The nanobody studied here covers a patch of a bacterial nucleotidyltransferase domain-containing protein in which histidines and tryptophans from the helices lie beside a short strand and a loop carrying an acidic residue. All complex structures are predicted, and every binding effect is inferred from those predictions and not from any experiment.

Target sequence: MGSLDQATLSADERTVLERFVDTLHLRLGDELDAVWLFGSRARGERVTALSDVDVLVIAKDATWSGSTRIHEALHDVAHEVALSKVAWAFSVHVHDSSWIDQRRAIESFFVAEVDRDHIDLTPA

Starting nanobody sequence: QVQLQESGGGLVQPGGSLRLSCAASGSISRILAMGWYRQPPGKQREWVATINKQGYPFYADSVKGRFAISRDNAKNTVYLQMNDLKPEDTAVYYCNAGQRGYSSWGQGTQVTVSS

Modelled complex:
């Protein structure tokens, strides 16, 4: 399992990401199952103009309402440190564990990529 | 380059409603977020609402529960539904499209809430 030292994140992106994870832990507690950085940034690839910071959040409430609260946490932390524009480049994916298990069972491309490449940010 | 055209402003009584529209054209594939700002008379421009690239909305505290931002991806258009309007909502409303390191602004549309 990699660490954020291996990821191609700017200092501002790292600040937003770390605060986001801390805030998810605080607000969701046991409802938060995992937070993973994945995609090109987790692989350490060069940042392009279209390269997003891809984050998978596995949470017990992955409904629209639950997902909205998770996206609000990202917005809130970025706003607090005047980095809202940095957060715009984040792509946050919210699913529950049953959705993930279902996609593994059918060998979806999305889950195969995440399982191969992610950096586990889940709070201990 | 992104071009933005607002419409839907006007004069409305307190408690009334308006729906603003913002049509985006040009290099729209690079837009990361769209939103609305407003400039009340004699005050600085202030943030109102944003919709991110994944469709999740965010609001300033002063408009939560009264305003709703939405997007029609087929039309590249963002809407601001404004309900229960108050005199304090009187302002020029500007559409904004955020790109990496850059923002595009519309020309603005006047909203006046007066009895």
């Amino acid at each position: 399992m990699g660490s954020l030292d291996q990821a191609t994140l700017s200092a501002d992106e790292r600040t937003v990401l770390e605060r986001f994870v801390d805030t998810l832990h605080l607000r969701l507690g046991d409802e938060l199952d995992a937070v993973w950085l994945f995609g090109s940034r987790a692989r350490g690839e060069r940042v392009t103009a279209l390269s997003d910071v891809d984050v998978l959040v596995i949470a017990k409430d992955a409904t629209w309402s639950g997902s909205t609260r998770i996206h609000e946490a990202l917005h809130d932390v970025a706003h607090e440190v005047a980095l809202s524009k940095v957060a715009w480049a984040f792509s946050v994916h919210v699913h529950d564990s049953s959705w993930i298990d279902q996609r593994r069972a059918i060998e979806s491309f999305f889950v195969a990529e995440v399982d191969r490449d992610h950096i586990d940010l889940t709070p201990a | 380059q992104v071009q933005l055209q607002e419409s839907g402003g006007g004069l409305v009584q307190p408690g009334g409603s308006l729906r603003l529209s913002c049509a985006a054209s040009g290099s729209i594939s690079r837009i990361l977020a769209m939103g609305w700002y407003r400039q009340p008379p004699g005050k600085q421009r202030e943030w109102v609402a944003t919709i991110n690239k994944q469709g999740y909305p965010f609001y300033a505290d002063s408009v939560k529960g009264r305003f709703a931002i939405s997007r029609d991806n087929a039309k590249n258009t963002v809407y601001l539904q404004m309900n229960d309007l108050k005199p304090e909502d009187t302002a020029v409303y500007y559409c904004n499209a955020g790109q990496r390191g850059y923002s595009s602004w519309g020309q603005g549309t006047q909203v006046t809430v007066s009895s």

Residues are numbered sequentially along each chain. In the starting model, CDR2 does most of the work. Binder Tyr56 packs against target Trp64, Ser67, Thr68 and His71, while binder Phe58 lies on target His71, Glu72 and His75. Binder Asn52 hydrogen-bonds to target His71, and binder Lys53 forms a salt bridge with target Asp52. Binder Gln54 reaches the strand at target Val92. From CDR1, binder Leu32 and Ala33 pack on target Trp88. From CDR3, binder Arg100 hydrogen-bonds to the backbone of target Ala49 and Ser51, although target Arg41, of like charge, is close by. This design is the first baseline.

### Mutant 1: F58H

Per the modelling, F58H appears to compromise binding severely. In the baseline, CDR2 residue Phe58 packs on target His71, Glu72 and His75. With histidine there, the predicted complex has no reliable pose, so no new contacts can be read. A likely reason is that the smaller, more polar ring gives up greasy packing without a secure replacement. The baseline stays unchanged.

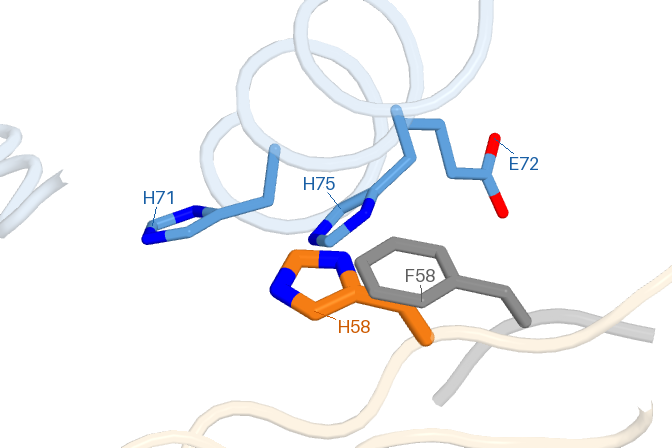
Close-up of F58H with target His71, Glu72 and His75; the old side chain is gray, the new one orange and the target's residues blue. Here and below, any dashes link polar atoms that lie close in one sampled model; some don't hold up in repeat predictions, and the text doesn't count them.

### Mutant 2: Y56F + F58H

The predicted direction for Y56F + F58H is downward, and steeply so. Tyr56 and Phe58 are CDR2 neighbors that together cover target residues from Trp64 to His75. The model again fails to place the mutant dependably. Y56F keeps an aromatic ring and removes only a hydroxyl, and it does not rescue F58H. The baseline stays unchanged.

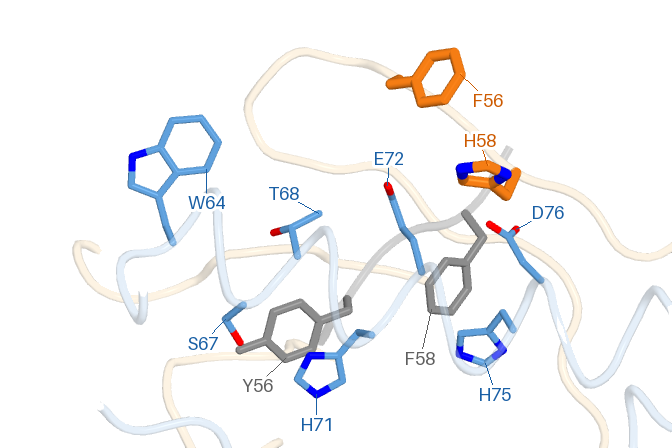
Close-up of F58H and Y56F with target Trp64, Ser67, Thr68, His71, Glu72, His75 and Asp76.

### Mutant 3: F58H + N96Q

The F58H + N96Q mutant probably binds far less strongly, by prediction. Asn96, at the start of CDR3, only grazes target Trp88 in the baseline, whereas Phe58 packs firmly on the histidine-rich helix. The mutant's position on the target is too uncertain to interpret. A longer amide at a marginal contact seems unable to offset the change at position 58. The baseline stays unchanged.

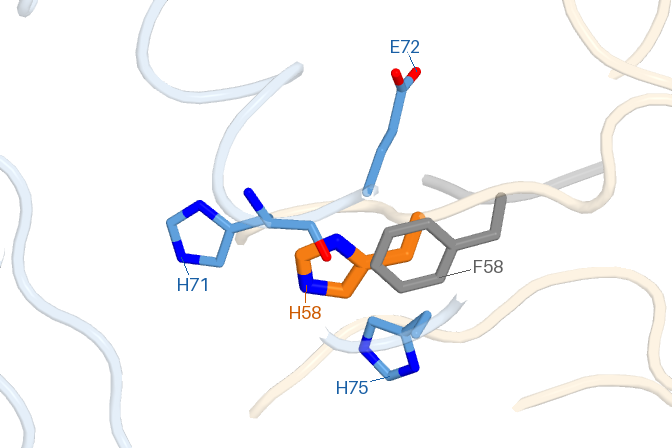
Close-up of F58H with target His71, Glu72 and His75.

### Mutant 4: F58H + S103D

For predicted binding to the target, F58H + S103D is strongly beneficial. His58 now packs on target His75 and Asp76 and hydrogen-bonds to Asp76. In CDR3, Ser103 has only slight contact with target Lys85 and Trp88, whereas Asp103 forms a salt bridge with Lys85. Elsewhere, binder Trp47 shifts from target His75 to His79, binder Thr50 packs on Trp88, and binder Asn52 gains a hydrogen bond to His75.

Since F58H alone fares far worse, the gain appears to depend on S103D, plausibly through its opposite charge to Lys85. S103D alone is untested. Both mutations enter the baseline.

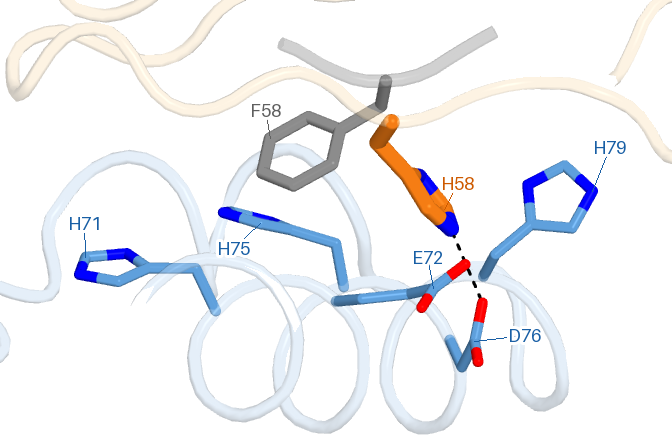
Close-up of F58H with target His71, Glu72, His75, Asp76 and His79.

### Mutant 5: R30P + Y56F

The R30P + Y56F mutant is predicted to lose a great deal of affinity. CDR1 residue Arg30 lightly touches target Ala49 and Leu50, and Pro30 retains only a light touch on Leu50. Phe56 keeps all of the packing made by Tyr56. Binder Lys53 gains a hydrogen bond to the backbone of target Trp88, but Thr50 loses its packing on Trp88 and Gln54 its packing on Val92. These lost contacts may contribute, though the pair does not show which mutation is responsible. The baseline is retained.

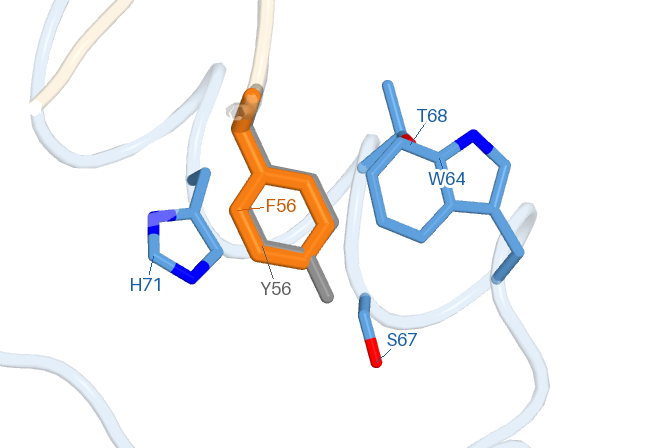
Close-up of Y56F with target Trp64, Ser67, Thr68 and His71.

### Mutant 6: Y56F

Per the modelling, Y56F appears to compromise binding, though less than the preceding pair does. That difference suggests that R30P adds to the pair's loss. Phe56 still packs on target Trp64, Ser67, Thr68 and His71, exactly as Tyr56 does, so the listed contacts do not explain the decline. The only chemical change is the missing hydroxyl, which may matter in this background. The baseline is retained.

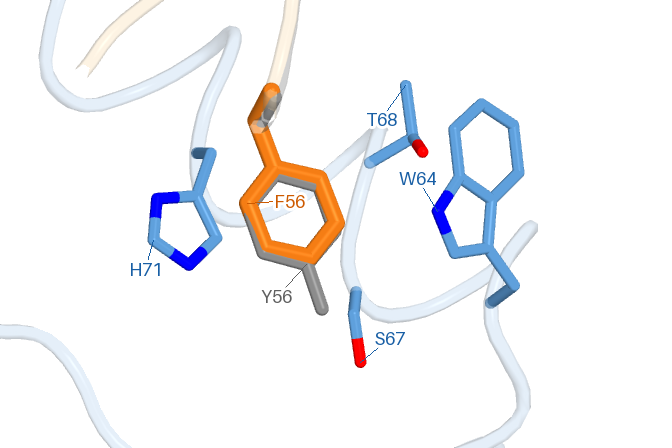
Close-up of Y56F with target Trp64, Ser67, Thr68 and His71.

### Mutant 7: N96Q

The predicted direction for N96Q is upward, by a clear margin. Both Asn96 and Gln96 make only marginal contact with target Trp88. Glutamine keeps the amide and lengthens the side chain, but the contacts offer no firm reason for the improvement. N96Q joins F58H and S103D in the baseline.

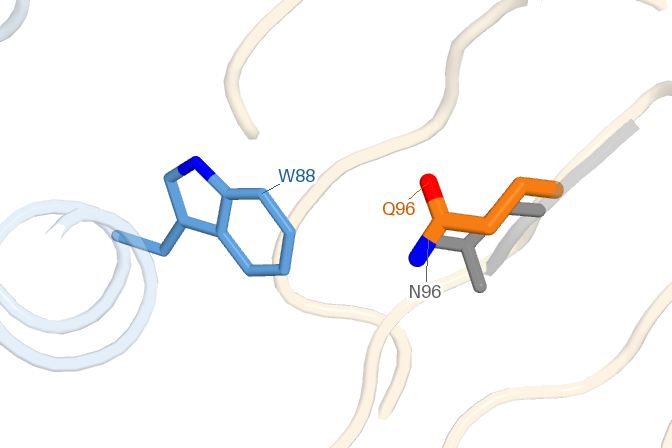
Close-up of N96Q with target Trp88.

### Mutant 8: Y56F

The Y56F mutant probably binds about as strongly as the new baseline, by prediction. Phe56 again keeps the packing on target Trp64, Ser67, Thr68 and His71. With Gln96 present, losing the hydroxyl no longer carries a visible penalty, which suggests that the aromatic ring matters more than the hydroxyl. With no gain to carry forward, Tyr56 stays.

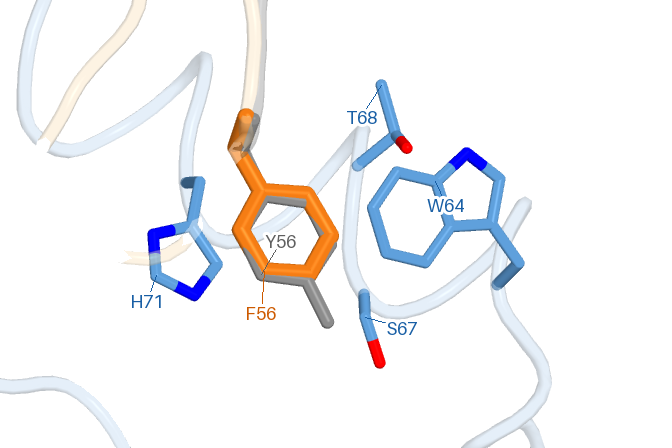
Close-up of Y56F with target Trp64, Ser67, Thr68 and His71.

### Mutant 9: R100Q

For predicted binding to the target, R100Q is strongly detrimental. In the baseline, CDR3 residue Arg100 packs on target Ala49, hydrogen-bonds to the backbone of Ala49 and Ser51, and forms a salt bridge with Asp52. The glutamine mutant has no trustworthy placement. Glutamine is polar but uncharged, so it cannot supply the salt bridge, a likely part of the loss. Arg100 stays.

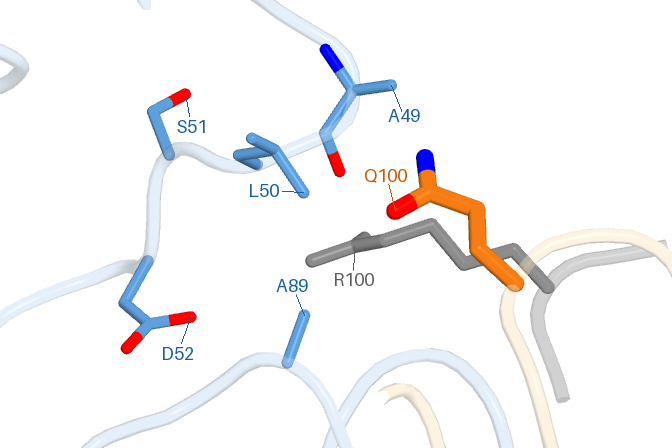
Close-up of R100Q with target Ala49, Leu50, Ser51, Asp52 and Ala89.

### Mutant 10: Y56F + R100Y

The Y56F + R100Y mutant is expected to lose much of its affinity for the target. Phe56 keeps its full packing, but Tyr100 holds no steady contact where Arg100 had gripped the loop. Binder Pro57 also loses its packing on target Thr68. Because Y56F alone is neutral against this same baseline, the loss points to R100Y, and an aromatic ring evidently does not replace the positive charge. The baseline is retained.

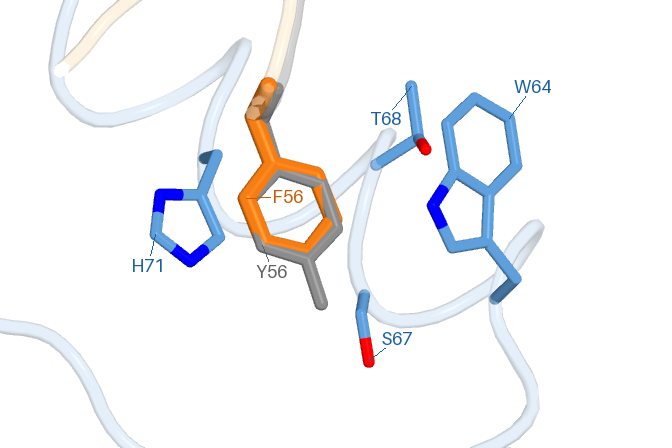
Close-up of Y56F with target Trp64, Ser67, Thr68 and His71.

### Mutant 11: R30M + Y102E

Per the modelling, R30M + Y102E appears to boost binding clearly. Arg30 in CDR1 and Tyr102 in CDR3 make only slight contact with target Leu50 and Lys85, respectively, and neither replacement makes a steady contact. The gains lie nearby: the backbones of binder Gln99 and Gly101 hydrogen-bond to Lys85, and Arg100 also packs on Leu50. Adding a negative charge near Lys85 may help, but the pair does not separate the two contributions. Both mutations enter the baseline.

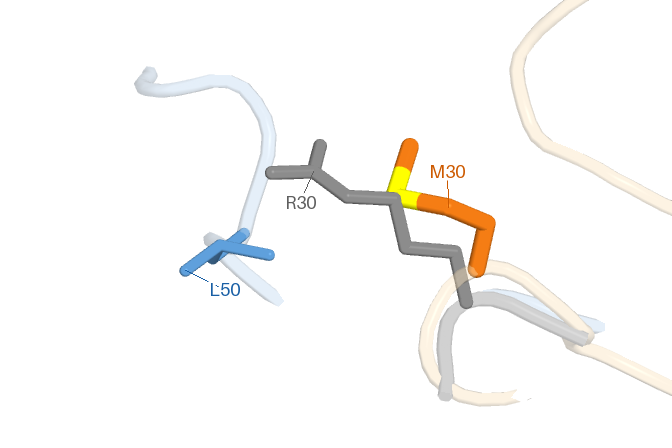
Close-up of R30M with target Leu50.

### Mutant 12: Y56T

The predicted direction for Y56T is sharply downward. Tyr56 packs on target Trp64, Ser67, Thr68 and His71, whereas the threonine mutant lacks a dependable pose. Threonine keeps a hydroxyl but has no aromatic ring, so the loss fits a need for the ring at this position. Tyr56 stays.

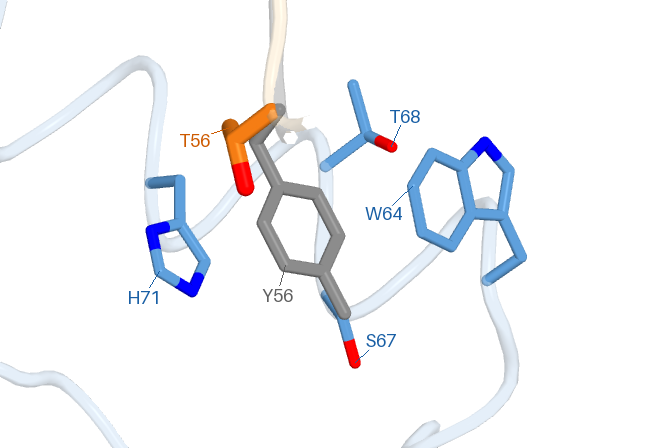
Close-up of Y56T, laid onto the earlier design's pose, with target Trp64, Ser67, Thr68 and His71.

### Mutant 13: K53R

The K53R mutant probably binds about as strongly as the baseline, by prediction. CDR2 residue Lys53 forms a salt bridge with target Asp52. Arg53 keeps it and adds a hydrogen bond to the backbone of target Trp88. Preserving the positive charge plausibly preserves binding, while the extra hydrogen bond brings no visible benefit. Lys53 stays.

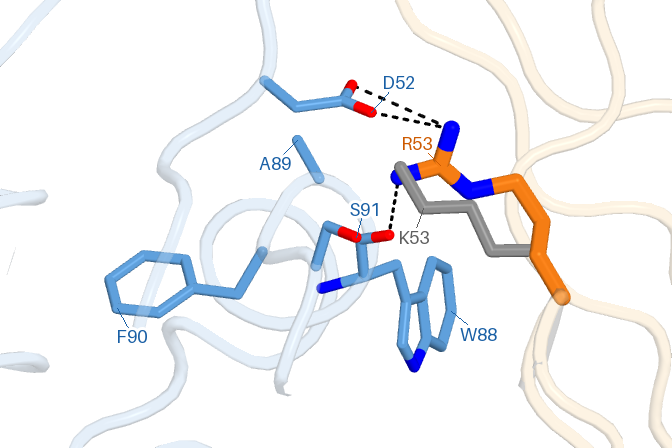
Close-up of K53R with target Asp52, Trp88, Ala89, Phe90 and Ser91.

### Mutant 14: N52G + G98N

For predicted binding to the target, N52G + G98N is strongly detrimental. CDR2 residue Asn52 hydrogen-bonds to target His71 and His75, while CDR3 residue Gly98 merely brushes Trp88. The mutant complex is not modelled with confidence. Glycine has no side chain to make Asn52's hydrogen bonds, which may explain part of the loss, but G98N could also contribute. The baseline is retained.

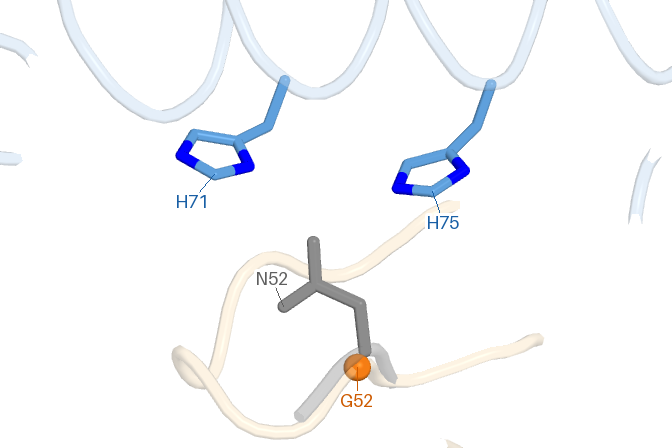
Close-up of N52G, laid onto the earlier design's pose, with target His71 and His75.

### Mutant 15: K53I + Y56N

The K53I + Y56N mutant is predicted to lose a large share of its affinity. One mutation replaces the charge that pairs with target Asp52, and the other replaces the ring that packs on Trp64, Ser67, Thr68 and His71. No reliable pose remains. Isoleucine cannot form a salt bridge and asparagine has no aromatic ring, so either change could plausibly hurt. The baseline is retained.

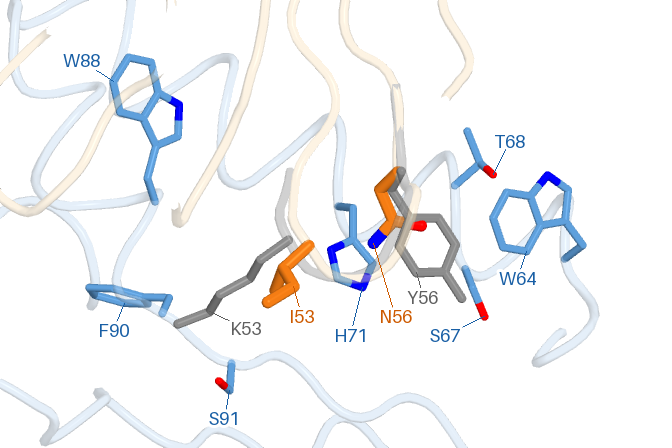
Close-up of Y56N and K53I, laid onto the earlier design's pose, with target Trp64, Ser67, Thr68, His71, Trp88, Phe90 and Ser91.

### Mutant 16: P57S + Q96L

Per the modelling, P57S + Q96L appears to compromise binding severely. Pro57 packs on target Thr68, whereas Ser57 makes only faint contact with Glu72. Leu96 does pack on Trp88, and binder Leu32, Trp47 and His58 gain packing on Ala89, His75 and His71, respectively. Against this, three polar links disappear: Asn52 to His75, His58 to Asp76, and Lys64 to Glu72. Added greasy contact apparently does not compensate for them, though the pair leaves the responsible mutation unclear. The baseline is retained.

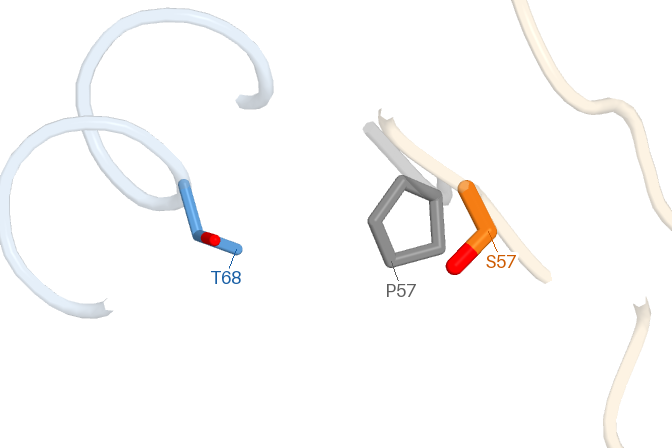
Close-up of P57S with target Thr68.

### Mutant 17: L32I

The predicted direction for L32I is steeply downward. Leu32 and Ile32, in CDR1, both pack on target Trp88, and the one listed loss is binder Pro57's packing on Thr68. Isoleucine is equally greasy but differently branched, so shape may matter here. The contacts alone do not account for so large an effect. Leu32 stays.

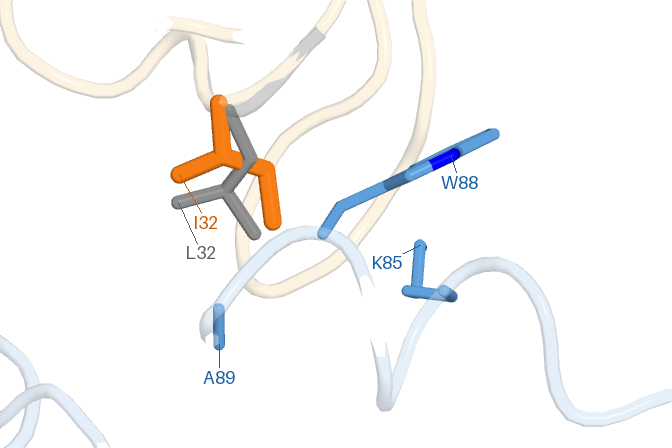
Close-up of L32I with target Lys85, Trp88 and Ala89.

### Mutant 18: N52T + Y56N

The N52T + Y56N mutant probably binds far less strongly, by prediction. Asn52 hydrogen-bonds to target His71 and His75, and Tyr56 packs on the neighboring helix surface. The model finds no dependable arrangement for the mutant. Losing the aromatic ring is a plausible cause, but the share due to N52T cannot be separated. The baseline is retained.

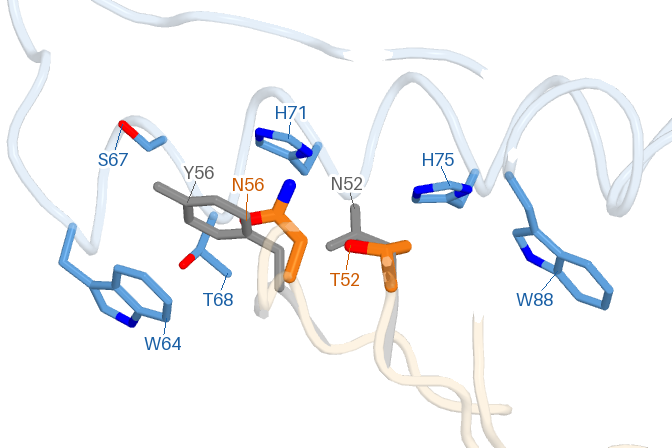
Close-up of Y56N and N52T, laid onto the earlier design's pose, with target Trp64, Ser67, Thr68, His71, His75 and Trp88.

### Overall best design

The best design is the baseline set by R30M + Y102E, which also carries F58H, S103D and N96Q. Its predicted binding is far better than that of the starting nanobody, and its modelled interface is confident.

Final nanobody sequence: QVQLQESGGGLVQPGGSLRLSCAASGSISMILAMGWYRQPPGKQREWVATINKQGYPHYADSVKGRFAISRDNAKNTVYLQMNDLKPEDTAVYYCQAGQRGEDSWGQGTQVTVSS

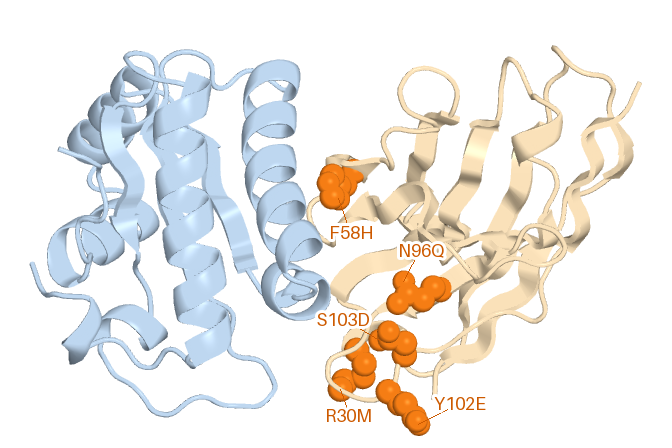
The whole final complex, with the target pale blue, the binder pale orange and the side chains that differ from the start shown as orange spheres.

### What this target wants from a binder

The predictions favor an aromatic side chain at binder position 56, against target Trp64, Ser67, Thr68 and His71. Tyrosine is the safer choice, since phenylalanine ranges from worse to neutral with background. Threonine fares badly, as does asparagine in both pairs that contain it.

Positive charge is favored around target Asp52. Arginine at position 100 looks hard to replace, with glutamine and tyrosine both linked to large losses. At position 53, lysine and arginine perform alike, while isoleucine is seen only in a failing pair.

Near target Lys85, the predictions favor an acid at position 103. That aspartate also seems to be what lets histidine at position 58 work beside target His75 and Asp76; without it, F58H fails in every combination tried. Glutamate at position 102 belongs to a favorable pair, but its own share is unknown.

Leucine at position 32 is preferred over isoleucine against target Trp88. Asparagine at position 52 and proline at position 57 are best kept, though their replacements are tested only in pairs. Glutamine suits position 96, while leucine there appears only in a losing pair. At position 30, methionine is part of a gain and proline part of a loss.

Overall, the predictions advise against removing the ring at position 56 or the charge at position 100, and against trading polar links to the target's histidines and acids for extra greasy contact.